Fitting a nanobody to a Listeria AraC effector-binding domain

The surface this nanobody covers is a stretch of β-strands and neighbouring loops on an AraC effector-binding domain-containing protein from Listeria. It offers hydrophobic side chains, acidic groups and exposed backbone that can form hydrogen bonds. All structures and outcomes here are computed, reflecting how a predictive model judges each interface rather than any measurement.

Target sequence: MSLQSARLEEHEDLFLIGLAWQGTFTEARKGNILNVIKKMRSFLGEEFTELYGISIHNIEEGFTHYSAVLADHKPKTLPDELEWLEIPAHTYFVGKHEGKTNVEATYKEVAAEIKRRHYEPYMTANFPVFDPLPFKMEVFDLKHDINEESEFEIRIPVIQTITD

Starting nanobody: QLQLVESGGGLVQAGGSLRLSCTASGRTNDMGWFRQGPGKEREFVARIWRANGSTYYADSVKGRFTISRDNAKNTLYLQMNSLKSEDTAVYYCAAVRISIGVDEKSYESWGKGTRVTVSS

A model of the two together, with the target as the first chain:
Amino acid sequence: MSLQSARLEEHEDLFLIGLAWQGTFTEARKGNILNVIKKMRSFLGEEFTELYGISIHNIEEGFTHYSAVLADHKPKTLPDELEWLEIPAHTYFVGKHEGKTNVEATYKEVAAEIKRRHYEPYMTANFPVFDPLPFKMEVFDLKHDINEESEFEIRIPVIQTITD
Amino acid sequence: QLQLVESGGGLVQAGGSLRLSCTASGRTNDMGWFRQGPGKEREFVARIWRANGSTYYADSVKGRFTISRDNAKNTLYLQMNSLKSEDTAVYYCAAVRISIGVDEKSYESWGKGTRVTVSS
């Protein structure tokens, strides 16, 4: 009952323009991530319908976050605050975080369900890993306010485990 | 196509220092250094993230090497101190796609390399 519409999906290369943040879990809990999301939204016109929250757990006691939108092609110029992002095609475990529920509990259930389906979170060799789900993608509907109570789609890159 | 050009390689005595540079033809996201020693596979050395400038080092170089960047000049640096004979390698600069790791597939562009030789 904690995950809605859990499934495996193949996704093609994803191209985005995003606003980066990097900091501690304490800073994130103080609402710094929500401030990044609000700042990114202030750059957006009404034609954008989805916001991608991308978290990479590549540092001790913190992570890198991007608040991003889909892009068709790399722009010739880009404000210093924004970055062009490419996410390679991969297999994703896709689930939904129900609004007004505990996000940590949702991710615990996501990790358990990935394992039950005989998959594991994908990560490259020699990558520093500081979270059981080192790469998290969260897709938000921009027609709603985005805050601590928001629902979002979860996408976790996975690889099938070898079983006898 | 993003082009990366390394410079600053050369011959240096063990215990010495050397600074490598890598100039990009345009704006880059995260960047890193790799190296390939004689008869060895290419290995990760260091990475610097564009956001906030955080760094990560291979254990073999931690405390001796420092990665840095100057975004205004599109230039990446590797300061190498306390050099050892095992640091002898061709050093490669690479620019990162935002991806799920630090392996070779995570990098969109590579330089041609600059040779570092550490003599005893």

Residues are numbered sequentially along each chain, not by an antibody scheme. At the start, binder R97 and R50 form salt bridges with target E86 and E83, respectively. Binder I98 rests against target I56, Y66 and L85, and binder I100 against target Y122, F135 and P157. Each variant is made from the running best, initially this design, and compared with it.

The first variant combines Y56F and R97E, and is predicted to be very harmful. Beforehand, binder Y56 lies against target P128 and binder R97 pairs with target E86; afterwards, the nanobody cannot be placed reliably. Putting a negative charge beside E86 is a likely cause, though the lost tyrosine hydroxyl may also matter.

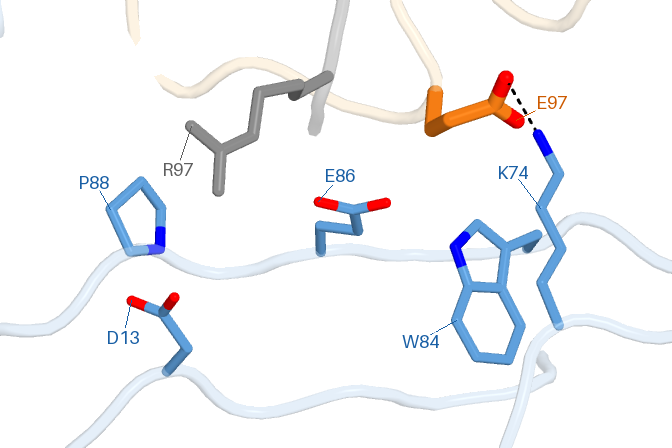
The R97E swap near target K74, W84 and E86, with the old side chain in gray, the new one in orange and target residues in blue. These views use one predicted model apiece and draw its polar contacts as dashes; the text goes by what most predictions agree on, which may be fewer bonds.

S54N with R97S is expected to hurt. These swaps replace the serine that hydrogen bonds to target Q22 and the arginine that pairs with target E86, and the binding geometry becomes uncertain. Serine at 97 brings no repulsion, so simply losing the salt bridge may be costly, although S54N could share the blame.

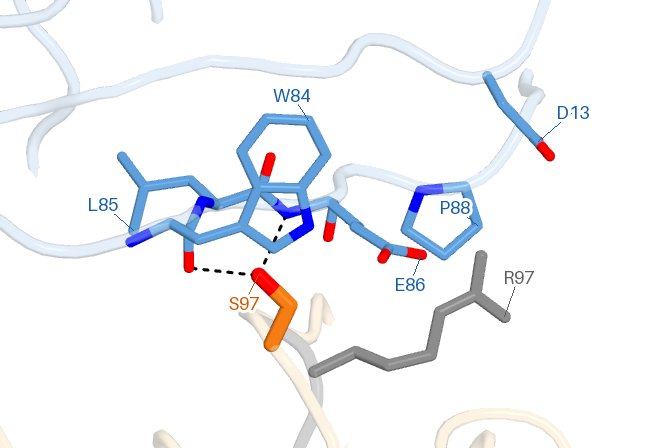
The R97S swap beside target W84, L85, E86 and P88.

The pairing of N29D and S54G is predicted to be harmful. In the running best, binder N29 hydrogen bonds to the backbone of target W84, and binder S54 to target Q22. The variant has no dependable structure to inspect, but aspartate lacks asparagine's donor group and glycine has no hydroxyl, so both bonds are plausibly at risk.

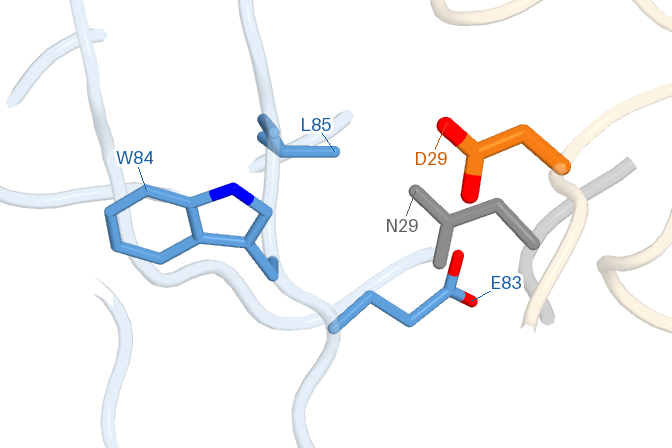
The N29D swap with target E83, W84 and L85.

On its own, V102N is expected to help. The valine only grazes the target loop from T124 to F127. Asparagine settles against target N126 and F127 and hydrogen bonds to the backbone of N126, while its own backbone bonds to target T124. A small amide seems to suit this loop's exposed polar groups.

The whole nanobody also shifts. Binder W49, Y56 and R97 gain packing against target F127, N126 and E86, respectively, while binder R27 lets go of target D80 and binder I98 leaves target Y66. This variant becomes the running best.

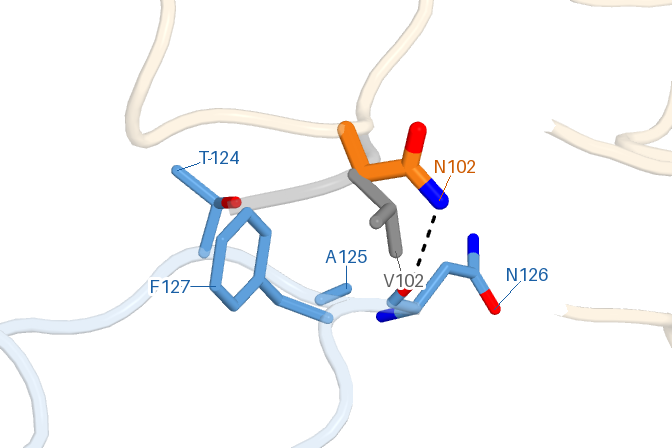
The V102N swap at target T124, A125, N126 and F127.

Together, N52G and S99I are predicted to be very helpful. Binder S99 holds target E86 through a bond between their backbones. Isoleucine keeps that bond and adds a branched hydrocarbon against target I56, Y66, L85 and I87, a hydrophobic patch that serine is poorly equipped to cover.

Glycine at 52 gives up the asparagine's hydrogen bond and packing with target Q22, but the backbone of binder A51 now bonds to Q22. Binder S54 gains a bond to target N58, and binder R27 trades the backbone of target L78 for that of D80. Covering the patch is an attractive explanation, though neither swap is tested alone. Both are carried forward.

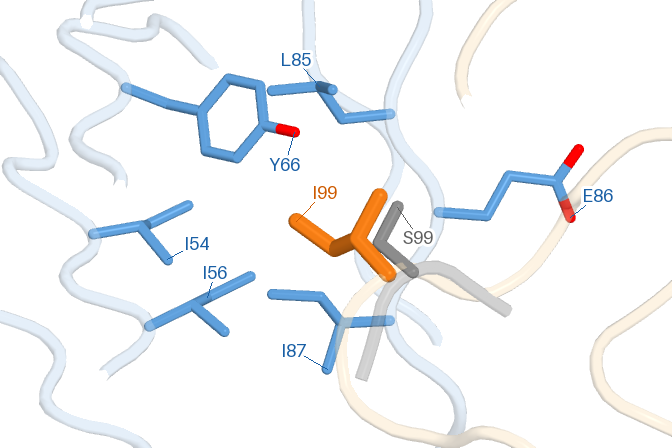
The S99I swap among target I56, Y66, L85, E86 and I87.

A variant carrying A51S and N102P is expected to hurt badly. In the running best, the backbone of binder A51 bonds to target Q22, and binder N102 bonds to target T124 and N126. With the swaps, no convincing complex emerges. Proline has neither a backbone NH nor a side-chain amide, which could undo the hold on the loop, but the serine may contribute too.

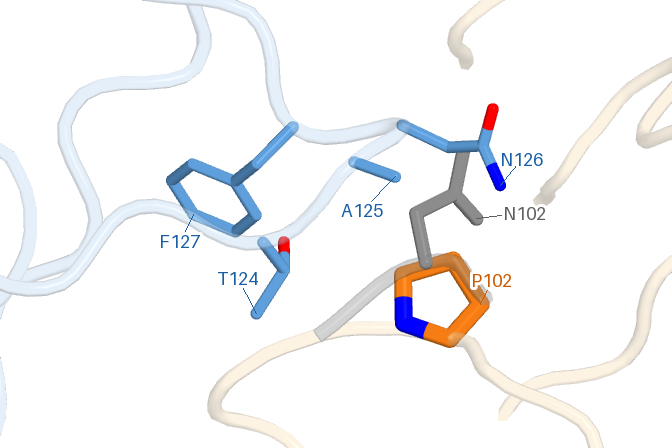
The N102P swap beside the target loop from T124 to F127.

Combining A51S with G52D is predicted to do considerable harm. Binder G52 makes only light contact with target Q22, next to the backbone bond from binder A51, and the variant's placement is unresolved. Glycine may permit a turn that presents this bond, which larger, more polar residues could disturb.

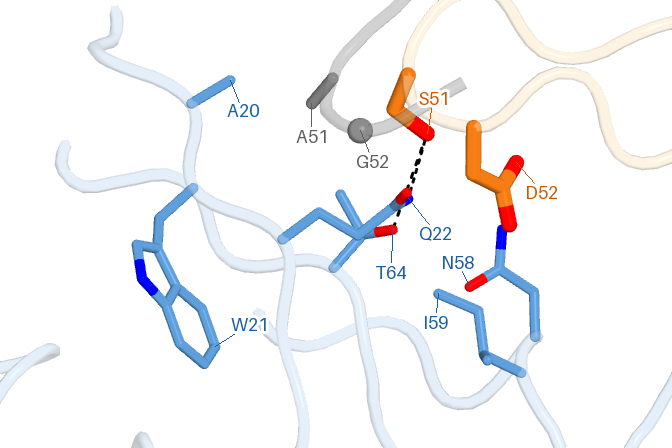
The A51S and G52D swaps near target A20, W21, Q22 and N58.

The single swap R97Y is expected to hurt greatly. Arginine both lies against target E86 and pairs with its charge, whereas the tyrosine variant finds no reliable position on the target. Here the loss belongs to position 97 alone. Together with the glutamate and serine variants, it suggests a need for a long, positively charged side chain.

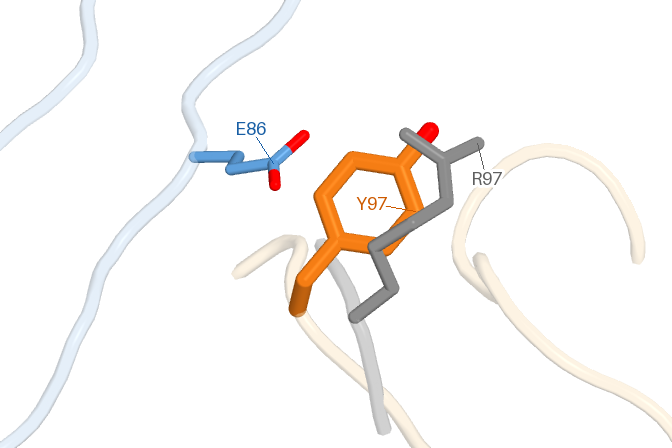
The R97Y swap and target E86.

A51N together with I99S is predicted to be strongly harmful. Restoring serine removes the side chain covering target I56, Y66, L85 and I87, and the modelled complex becomes doubtful. Yet earlier designs dock with serine at 99, so asparagine at 51, where the binder's backbone meets target Q22, may well add to the damage.

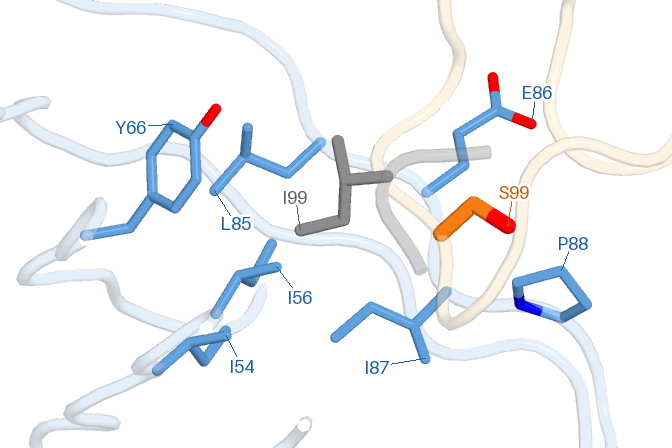
The I99S swap facing target I56, Y66, L85 and I87.

The neighbouring swaps N29G and D30N are expected to hurt substantially. By now binder N29 only skims target Y66 and E83 through L85, and glycine keeps no consistent contact. Binder residue 30 brushes target Y66 either way. Elsewhere, binder I99 loses its packing with target Y66 and L85, and binder W49 with target P128. New contacts, including a salt bridge from binder E108 to target K74, do not compensate. The original pair may help shape the binder's loops.

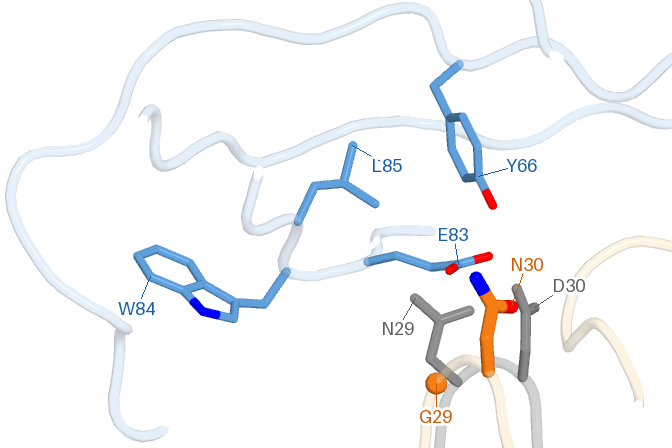
The N29G and D30N swaps near target Y66, E83, W84 and L85.

For R50E with G52N, the predicted harm is large. Binder R50 forms a salt bridge with target E83 and binder G52 sits lightly by target Q22, but the variant yields no trustworthy arrangement. Because earlier designs accommodate asparagine at 52, repulsion between the new glutamate and E83 is the likelier cause, though it is not isolated.

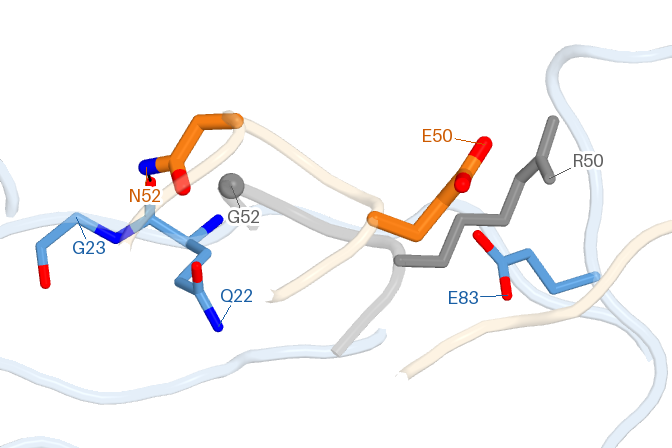
The G52N and R50E swaps with target Q22, G23 and E83.

N102R alone is expected to hurt severely. Arginine makes only glancing contact with target Y122 and T124 through N126, losing the asparagine's hydrogen bonds to the loop. Binder S54 also loses target N58, and binder I99 loses target I87, although binder R27 and N29 gain bonds to the target backbone. Polarity alone seems insufficient at 102, where arginine is probably too long to fit.

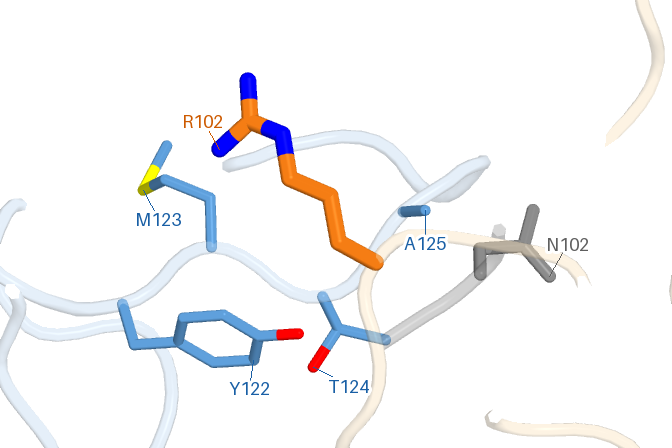
The N102R swap near target Y122, M123, T124 and A125, with the old binder laid onto the new pose.

Introducing I98Y and G101N is predicted to be helpful. In the running best, binder I98 rests on target P88. Tyrosine spreads across target E86, I87 and P88 and hydrogen bonds to target D13. Binder G101 hardly reaches target T124 and F127, whereas asparagine lies against target P88 and Y122 and hydrogen bonds to the latter.

Nearby, binder I100 exchanges target Y122 for target I56, binder N102 loses packing with target N126, and the backbone of binder S54 releases target Q22. Both new side chains combine packing with a polar bond, which probably suits this mixed surface, but their shares cannot be separated. Both join the running best.

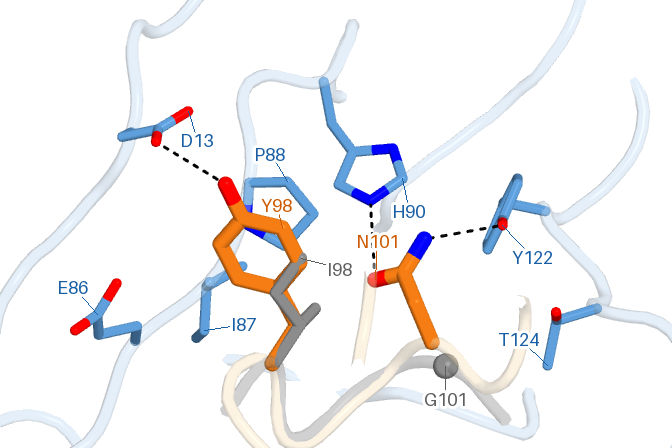
The I98Y and G101N swaps among target D13, E86, I87, P88 and Y122.

A51G with N101G is expected to hurt a great deal. Glycine at 101 removes the side chain that engages target P88 and Y122, and the nanobody's position becomes unclear. Since earlier designs dock with G101, added flexibility at 51 may also matter, perhaps by loosening the backbone bond to target Q22.

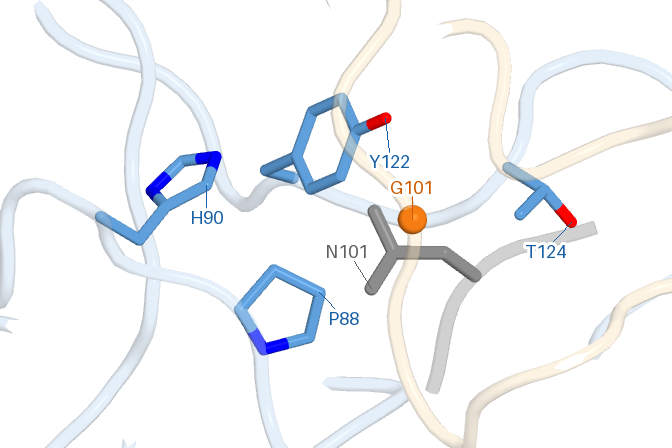
The N101G swap beside target P88, H90, Y122 and T124.

The variant with G53Y and N102L is predicted to be highly harmful. Tyrosine at 53, like glycine, scarcely meets target Q22. Leucine at 102 only brushes target T124, giving up the asparagine's bond to the backbone of target N126 and its packing with F127. Binder I100 and N101 also lose target I56 and P88, respectively. Leucine is near asparagine in size, which points to the missing amide, although G53Y is not ruled out.

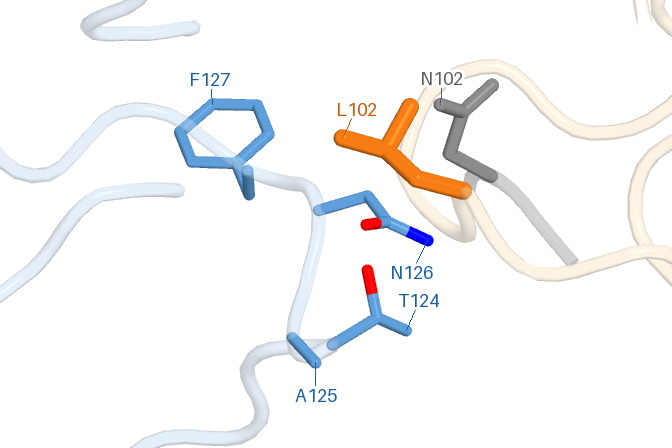
The N102L swap along target T124, A125, N126 and F127.

G52L paired with D103R is expected to hurt sharply. Binder G52 and D103 have only faint contact with target Q22 and T124, respectively, and the variant has no well-defined binding mode. The contacts do not explain a loss this large.

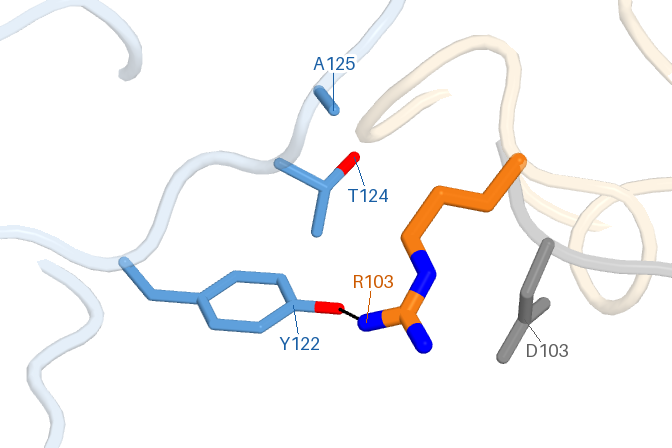
The D103R swap near target Y122, T124 and A125.

By itself, Y56M is predicted to be very harmful. The binder's tyrosine spans target N126, F127 and P128, while methionine keeps only F127 and P128. Binder W49 also loses target P128, and binder N102 loses its bond to target N126, despite new packing of binder R50 with target E83 and binder A51 with target A20. The broad, rigid ring may support the binder's wider hold on this loop.

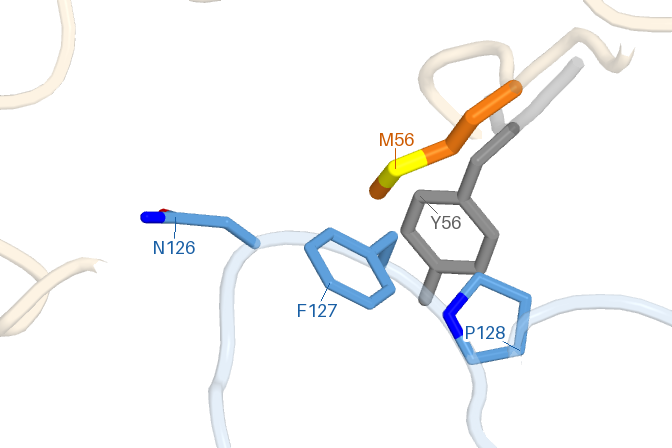
The Y56M swap against target N126, F127 and P128.

The best design overall carries N52G, I98Y, S99I, G101N and V102N. Its interface is modelled with confidence, and together the swaps are expected to help greatly relative to the start.

Its sequence: QLQLVESGGGLVQAGGSLRLSCTASGRTNDMGWFRQGPGKEREFVARIWRAGGSTYYADSVKGRFTISRDNAKNTLYLQMNSLKSEDTAVYYCAAVRYIINNDEKSYESWGKGTRVTVSS

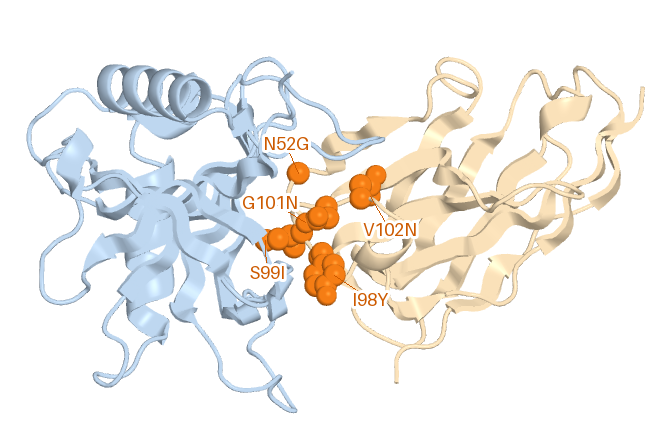
The whole final complex, with the target in pale blue, the binder in pale orange and side chains that differ from the start as orange spheres.

Against this target, the predictions favor an interface centred on binder positions 97 to 102. Arginine at 97 pairs with target E86. Isoleucines at 99 and 100 cover the hydrophobic strand residues around target I56 and I87, with the backbone of 99 bonded to that of E86. Side chains that both pack and hydrogen bond surround them: tyrosine at 98 reaches target D13, asparagine at 101 meets target Y122, and asparagine at 102 holds the backbone of target N126.

In support, the predictions favor aromatic binder residues at 49 and 56 against target F127 and P128, alanine and glycine at 51 and 52 near target Q22, serine at 54 bonding to target Q22 and N58, and arginine at 27 bonding to the target backbone. Single swaps argue against tyrosine at 97, arginine at 102 and methionine at 56. Paired swaps suggest, less directly, avoiding acidic residues at 50 and 97, proline or leucine at 102, serine at 99, and departures from the running best at 29, 30, 51 and 52, even where their direct contact with the target is slight.